# Side-chain swaps in a nanobody designed against a Z DNA-binding protein

A phenylalanine on a loop stood out from the otherwise helical binding site of the target, a Z DNA-binding protein from unclassified Tectiviridae. All structures and binding effects below, however plausible, were computed rather than measured.

Target sequence, possibly a single domain: MKKGSYVMQLEKARDYLSKSEYLVLRTISEFKERYGYAPTVQELSQQCFLSKSYVYEILRKLEKYGFVRSRTKTVIVIE

Starting nanobody (VHH): QVQLVESGGGLVQAGGSLRLSCAASGSTSSIFGTGWYRQAPGKQRELVAAIFSFGLITYADSVKGRFTLSRDNAKNTVYLQMNSLKPEDTAVYYCNVRASGSYWGQGTQVTVSS

Backbone model:
């Protein structure tokens, strides 16, 4: 999916996600765009101003919904 | 590199208001988010509020409805408007910017007297 199309998909997803779920998902996308790689959970925790345990909880939900795929400590957004 | 200057702290009576400012300079185009933390004597530092580059704003439950975070992009400044202040809000308030790294202001004291 192209970058512009992906941002539009994220905006549509906002209606179906909690504020914190949207924050984490958007942060993954912005981090990858800026730095060229997927953030770790530690990096997400720091960038989102959220605890690591809460970030793990949110990532499980996002993966269940089909927005991300988690491998070890790495998060991959499904595009 | 990001440099931060905090201002607006002081002494105020309960029920009063203060406005904190966090002015950023340097490599500000890389800023992903700006947060305000506070730390009272003998307590752990806690997040009060955060604003993100894409417009989302979050608040701690203890300050919702009383504090308002806003941003002036032209001045690279984030404001924390604190209304209905309580003695429990007494703390040193720190601005924290998340960019390629994490950058902290020097802290500004807020004292709320009864």
């Amino acid at each position: 999916m192209k970058k512009g199309s992906y941002v539009m998909q994220l905006e549509k997803a906002r209606d179906y996600l909690s504020k914190s779920e949207y924050l984490v998902l958007r942060t993954i996308s912005e981090f990858k765009e800026r730095y060229g790689y997927a953030p770790t959970v530690q990096e997400l925790s720091q960038q989102c101003f959220l605890s690591k345990s809460y970030v793990y909880e949110i990532l499980r939900k996002l993966e269940k919904y089909g927005f991300v795929r988690s491998r070890t400590k790495t998060v991959i957004v499904i595009e | 590199q990001v440099q931060l200057v905090e201002s607006g702290g002081g002494l105020v009576q309960a029920g009063g208001s203060l406005r904190l400012s966090c002015a950023a300079s340097g490599s500000t185009s890389s800023i992903f988010g700006t947060g305000w933390y506070r730390q009272a004597p003998g307590k752990q530092r806690e997040l009060v509020a955060a604003i993100f580059s894409f417009g989302l704003i979050t608040y701690a439950d203890s300050v919702k409805g009383r504090f308002t975070l806003s941003r002036d992009n032209a001045k690279n400044t984030v404001y924390l408007q604190m209304n209905s202040l309580k003695p429990e809000d007494t703390a040193v308030y720190y601005c924290n910017v998340r960019a390629s790294g994490s950058y902290w202001g020097q802290g500004t004291q807020v004292t709320v007297s009864s």

Numbering is sequential along each chain. That loop residue, target Phe49, lay against binder Tyr37, Leu47, Ala50, Phe52 and Arg98. Every swap was made in the binder, and each mutant was compared with the reference, the best design up to that point.

## p.Phe32Tyr

Binder Phe32, in CDR1, rested against target Thr27, Glu30 and Gln47. Grafting p.Phe32Tyr onto the reference loosened its predicted grip, and the swap was dropped. No reliable pose emerged. Tyrosine keeps the rigid ring and adds a hydroxyl, which may have lacked room or a partner here.

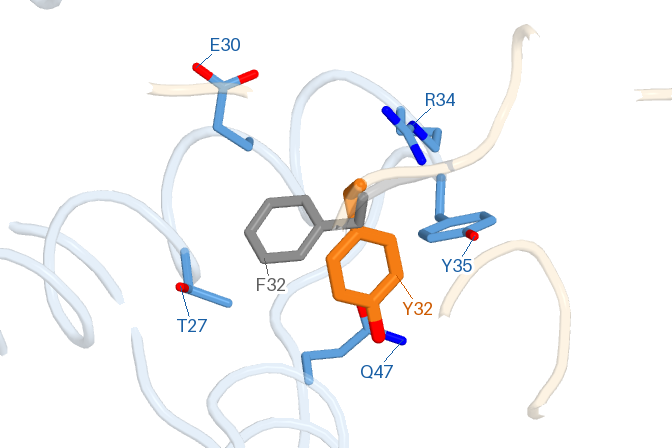
Binder p.Phe32Tyr laid onto the reference pose, with the old side chain gray, the new one orange and target Thr27, Glu30, Arg34, Tyr35 and Gln47 blue. In every panel, a dashed line is a polar contact in that particular model; the description keeps to bonds found in a majority of the models.

## p.Ala50Leu

Binder Ala50, in CDR2, touched target Phe49. What p.Ala50Leu produced was weaker predicted binding, so alanine stayed. The mutant could not be placed with confidence, perhaps because leucine filled space that the target's ring needed.

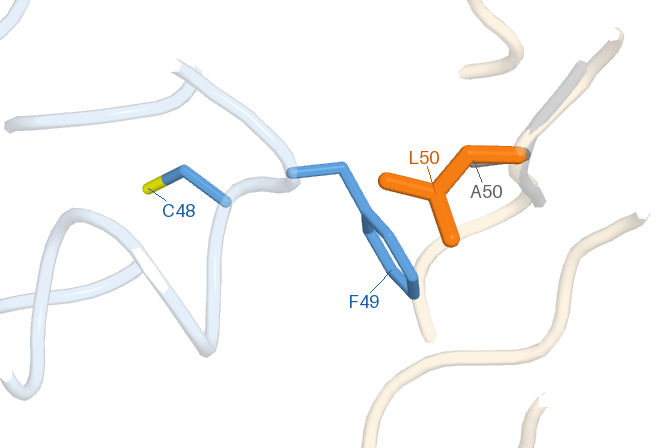
Binder p.Ala50Leu laid onto the reference pose, beside target Cys48 and Phe49.

## p.Phe52Gln

Binder Phe52, in CDR2, lay against target Leu23, Cys48 and Phe49. With p.Phe52Gln, modelled binding deteriorated, and the reference stood. Its binding mode was uncertain. A polar amide was probably a poor substitute for an aromatic ring on this hydrophobic patch.

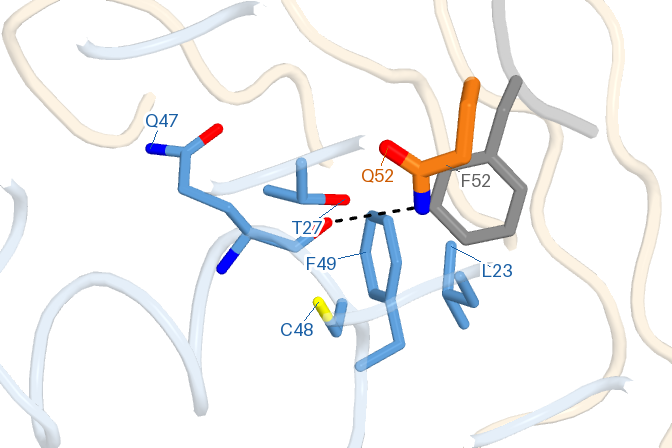
Binder p.Phe52Gln with target Leu23, Thr27, Gln47, Cys48 and Phe49.

## p.Gly35Arg

Binder Gly35, in CDR1, only grazed target Phe49. Introducing p.Gly35Arg weakened the predicted hold on the target, and glycine was kept. No dependable complex was obtained. A long, charged side chain in place of none probably crowded the hollow around Phe49.

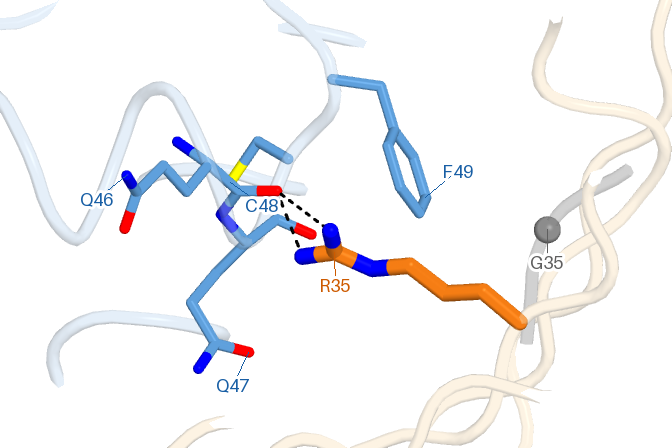
Binder p.Gly35Arg with target Gln46, Gln47, Cys48 and Phe49.

## p.Ala99Ser

Binder Ala99, in CDR3, made a backbone hydrogen bond to target Tyr35. The result of p.Ala99Ser was essentially unaltered predicted binding, and it was not carried forward. Ser99 bonded to target Gln47 instead, again through the backbone, so the added hydroxyl apparently contributed little.

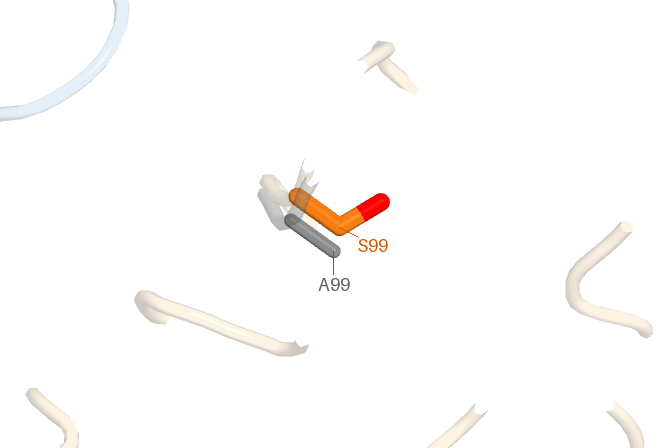
Binder p.Ala99Ser, with no target residue close enough to be drawn.

## p.Phe54Asn

Binder Phe54, in CDR2, covered target Tyr22, Leu23 and Arg26. Computed binding fell with p.Phe54Asn, which was set aside. The pose was poorly defined. Small, polar asparagine presumably could not replace the ring's broad contact with this helix.

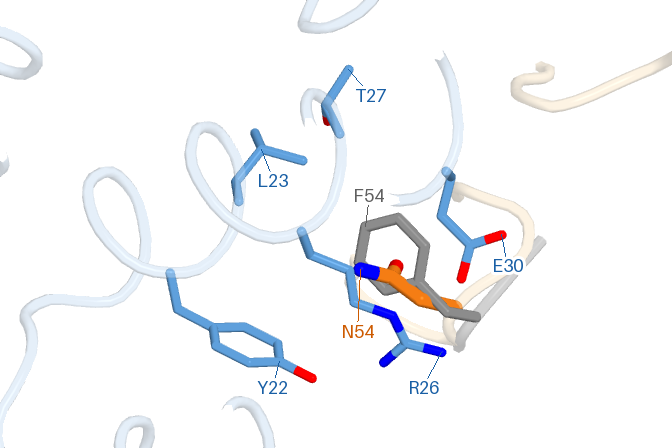
Binder p.Phe54Asn laid onto the reference pose, beside target Tyr22, Leu23, Arg26, Thr27 and Glu30.

## p.Phe32Met

Binder Phe32 still lay against target Thr27, Glu30 and Gln47. Grafting p.Phe32Met onto the reference improved its predicted grip, and this mutant became the new reference.

Met32 kept Glu30 and Gln47, gave up Thr27 and reached target Phe31, Arg34 and Tyr35. New backbone hydrogen bonds linked binder Ser29 and Ile31 to Arg34, and binder Ser30 to Tyr35. A flexible, nonpolar chain probably fitted where the rigid rings of phenylalanine and tyrosine did less well, letting CDR1 settle against the helix.

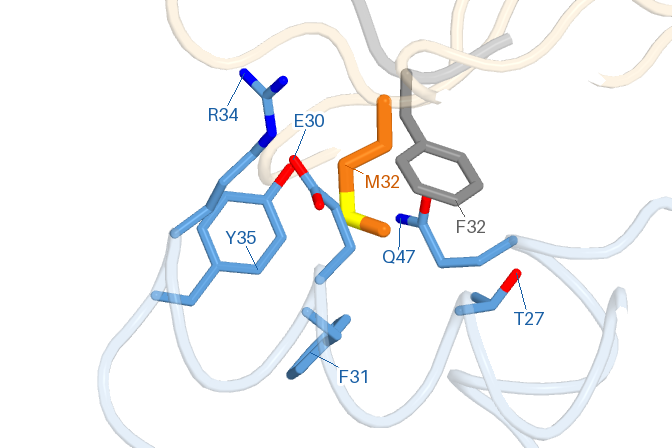
Binder p.Phe32Met with target Thr27, Glu30, Phe31, Arg34, Tyr35 and Gln47.

## p.Ser53Asp

In the Met32 reference, binder Ser53 of CDR2 was hydrogen-bonded to target Arg34. What p.Ser53Asp produced was weaker predicted binding, and serine was retained. No trustworthy pose was found. Aspartate can pair with arginine, but here its charge may have been repelled by nearby target Glu30.

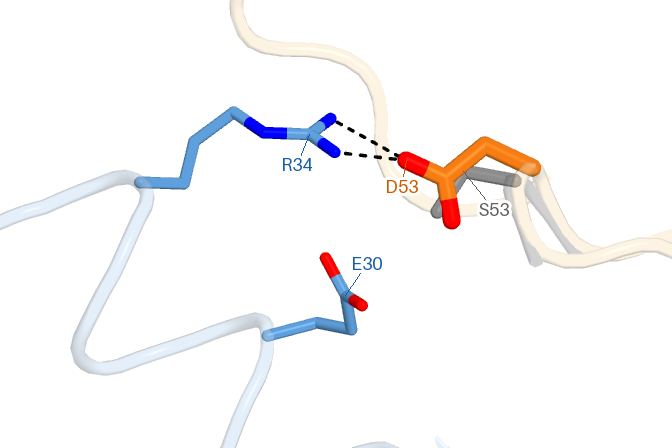
Binder p.Ser53Asp with target Glu30 and Arg34.

## p.Ser30Met

Binder Ser30, in CDR1, formed a backbone hydrogen bond to target Tyr35. With p.Ser30Met, modelled binding held roughly steady, and the reference was unchanged. Met30 preserved the bond and also leaned on Tyr35. That extra contact brought no clear benefit, suggesting that the main chain mattered most here.

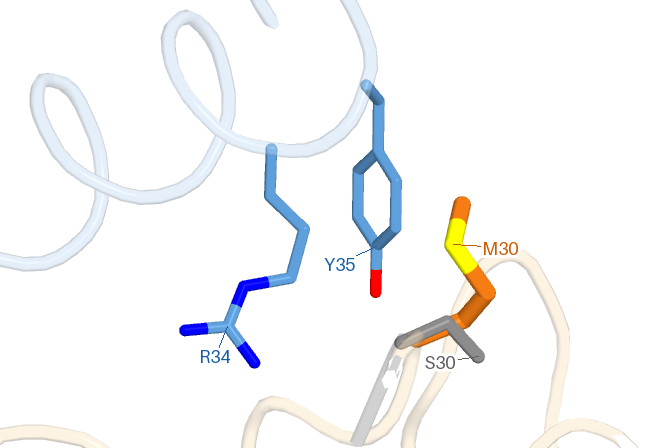
Binder p.Ser30Met with target Arg34 and Tyr35.

## p.Ser53Met

Binder Ser53, the hydrogen-bond partner of target Arg34, was also exchanged for methionine. Introducing p.Ser53Met greatly loosened the predicted grip, and the swap was discarded. The mutant had no convincing placement. Methionine probably lost the bond while pushing nonpolar bulk into a charged corner.

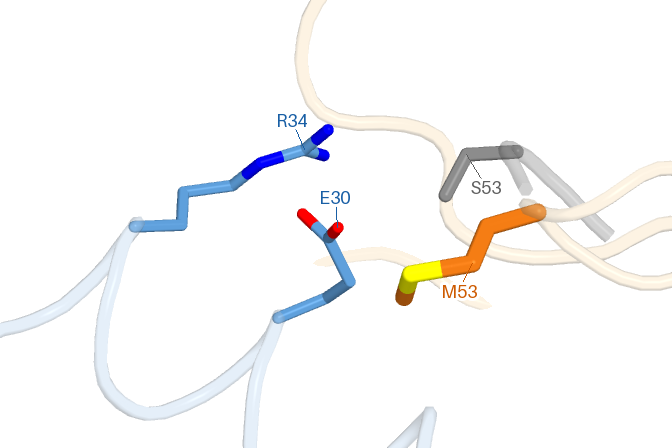
Binder p.Ser53Met with target Glu30 and Arg34.

## p.Ser100Gly

Binder Ser100, in CDR3, made a backbone hydrogen bond to target Tyr35. The swap p.Ser100Gly yielded about the same predicted binding and was not adopted. Gly100 kept the bond, so the serine side chain seemed dispensable. Binder Arg98 gained contact with target Gln47, while bonds from binder Ser53 to target Arg34 and binder Ala99 to Gln47 disappeared.

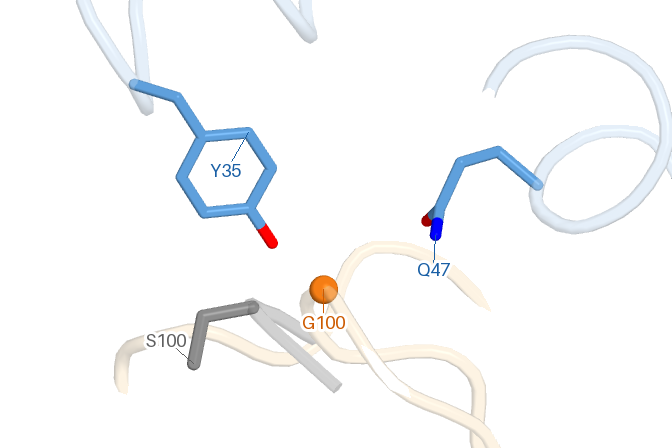
Binder p.Ser100Gly with target Tyr35 and Gln47.

## p.Ser100Asp

Binder Ser100 remained bonded through its backbone to target Tyr35. Computed binding deteriorated with p.Ser100Asp, leaving the reference in place. Asp100 merely brushed Tyr35. Since glycine had been tolerated, the likely cause was the added carboxylate disturbing the backbone's approach, rather than the missing hydroxyl.

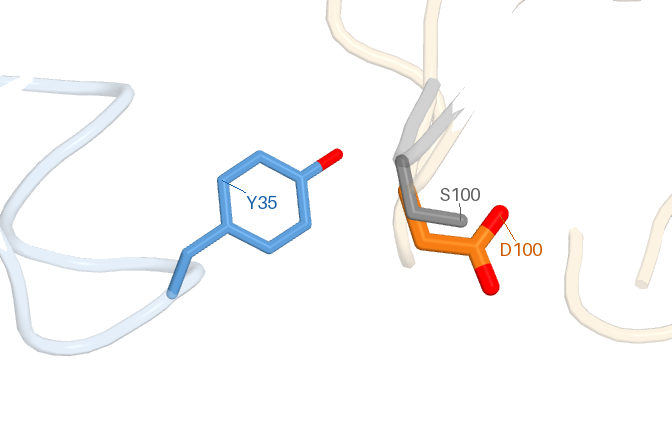
Binder p.Ser100Asp with target Tyr35.

## p.Phe54Trp

Binder Phe54 now touched target Leu23, Arg26 and Glu30. Grafting p.Phe54Trp onto the reference reduced its predicted hold, so phenylalanine stayed.

Trp54 kept those contacts and added target Thr27, but target Lys19 lost both its contact with binder Leu56 and its backbone hydrogen bond with binder Ile57. The larger ring may have shifted CDR2. Together with the asparagine mutant, this suggested a need for a hydrophobic group of about phenylalanine's size.

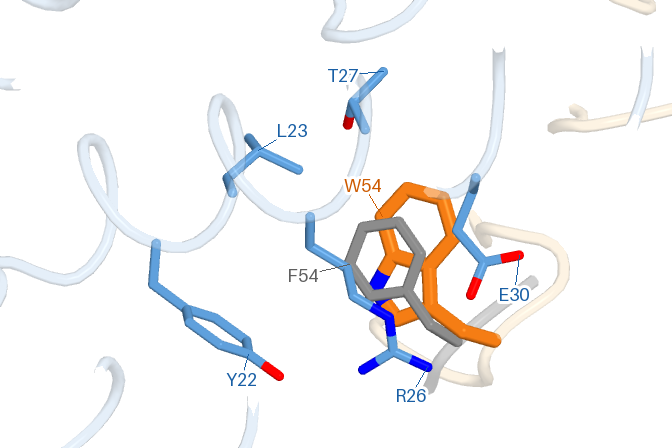
Binder p.Phe54Trp with target Tyr22, Leu23, Arg26, Thr27 and Glu30.

## p.Leu56Ile

Binder Leu56, in CDR2, rested on target Lys19 and Leu23. What p.Leu56Ile produced was weaker modelled binding, and it was not kept. Ile56 held Leu23 but traded Lys19 for target Tyr22, while binder Met32 and Phe54 picked up target Thr27. Branching closer to the backbone may have cost the reach to Lys19, though the contacts did not clearly explain the decline.

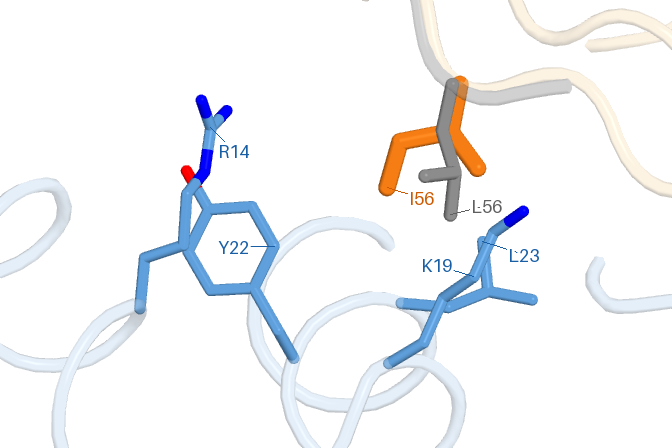
Binder p.Leu56Ile with target Arg14, Lys19, Tyr22 and Leu23.

## p.Ser53Gly

The reference still had binder Ser53 hydrogen-bonded to target Arg34. With p.Ser53Gly, predicted binding deteriorated sharply, and serine remained. No pose could be assigned with confidence. Glycine adds neither bulk nor charge, so the results at this position pointed to a need for serine's small, neutral hydroxyl, possibly also to shape the loop.

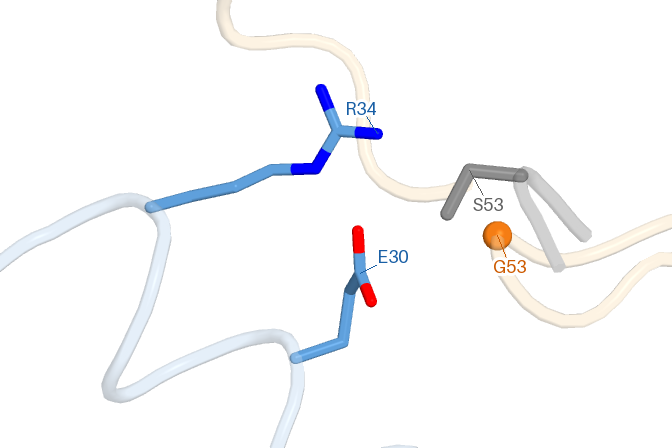
Binder p.Ser53Gly laid onto the reference pose, beside target Glu30 and Arg34.

## p.Ile31Pro

Binder Ile31, in CDR1, made a backbone hydrogen bond to target Arg34. Introducing p.Ile31Pro left the predicted grip about the same, and the reference was retained.

Pro31 scarcely met Arg34, and binder Ser29 lost its bond to that residue. Binder Ser30 switched its backbone bond from target Tyr35 to Arg34, and binder Ser53 switched from Arg34 to target Glu30. These new bonds may have compensated for the losses.

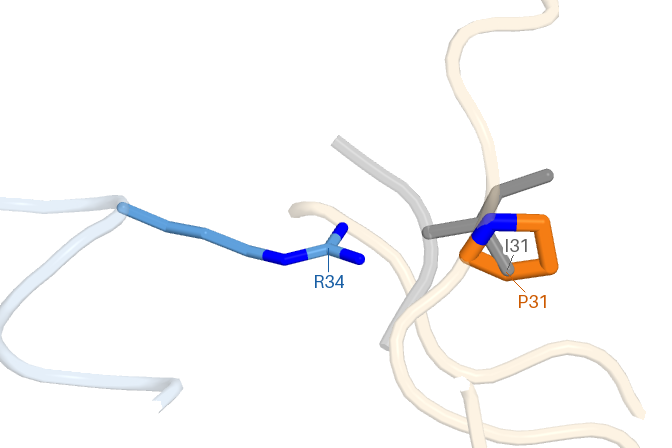
Binder p.Ile31Pro with target Arg34.

## p.Arg98Lys

Binder Arg98, in CDR3, hydrogen-bonded to the backbone of target Gln46 and lay against Gln46 and Phe49. The outcome of p.Arg98Lys was much tighter predicted binding, and the mutant became the reference.

Lys98 kept those interactions and added contact with target Gln47, which binder Met32 relinquished. Lysine retains the positive charge with a slimmer tip, which may have fitted better beside the glutamines. The modest change in contacts did not fully explain so large a gain.

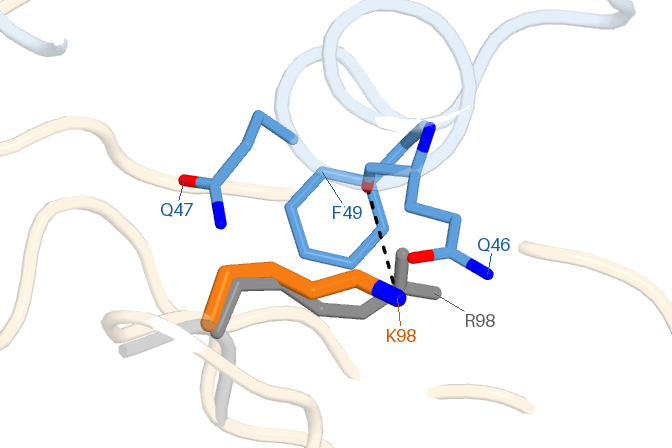
Binder p.Arg98Lys with target Gln46, Gln47 and Phe49.

## The resulting design

The best design overall carried p.Phe32Met and p.Arg98Lys. It was predicted to bind far better than the starting nanobody, although its modelled interface was only moderately confident.

Final sequence: QVQLVESGGGLVQAGGSLRLSCAASGSTSSIMGTGWYRQAPGKQRELVAAIFSFGLITYADSVKGRFTLSRDNAKNTVYLQMNSLKPEDTAVYYCNVKASGSYWGQGTQVTVSS

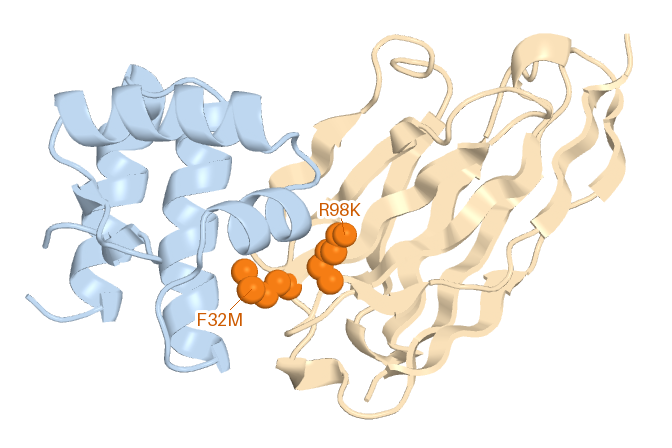
The whole final complex, with the target pale blue, the binder pale orange and the side chains that differ from the start as orange spheres.

## What this target wants from a binder

The predictions favored a largely nonpolar cradle for target Phe49, with binder Gly35 and Ala50 leaving room and Phe52 reaching across to target Leu23 and Cys48. Binder Tyr37 and Leu47 lined it too, but were never varied. Along the target helix from Lys19 to Glu30, the preferred side chains were a medium-sized ring at binder position 54 and leucine at 56.

Near target Phe31, Arg34 and Tyr35, the models favored flexible methionine at binder position 32 and small, polar serine at 53. Beside target Gln46 and Gln47, they strongly preferred lysine to arginine at binder position 98. Binder positions 30, 31, 99 and 100 made mainly backbone contacts and tolerated the uncharged swaps tried.

The predictions argued against bulk at binder positions 35 and 50, polar amides at 52 and 54, and aspartate at 53 or 100. Even the conservative swaps to Tyr32, Trp54 and Ile56 lowered predicted binding, so side-chain shape appeared to matter alongside chemical class.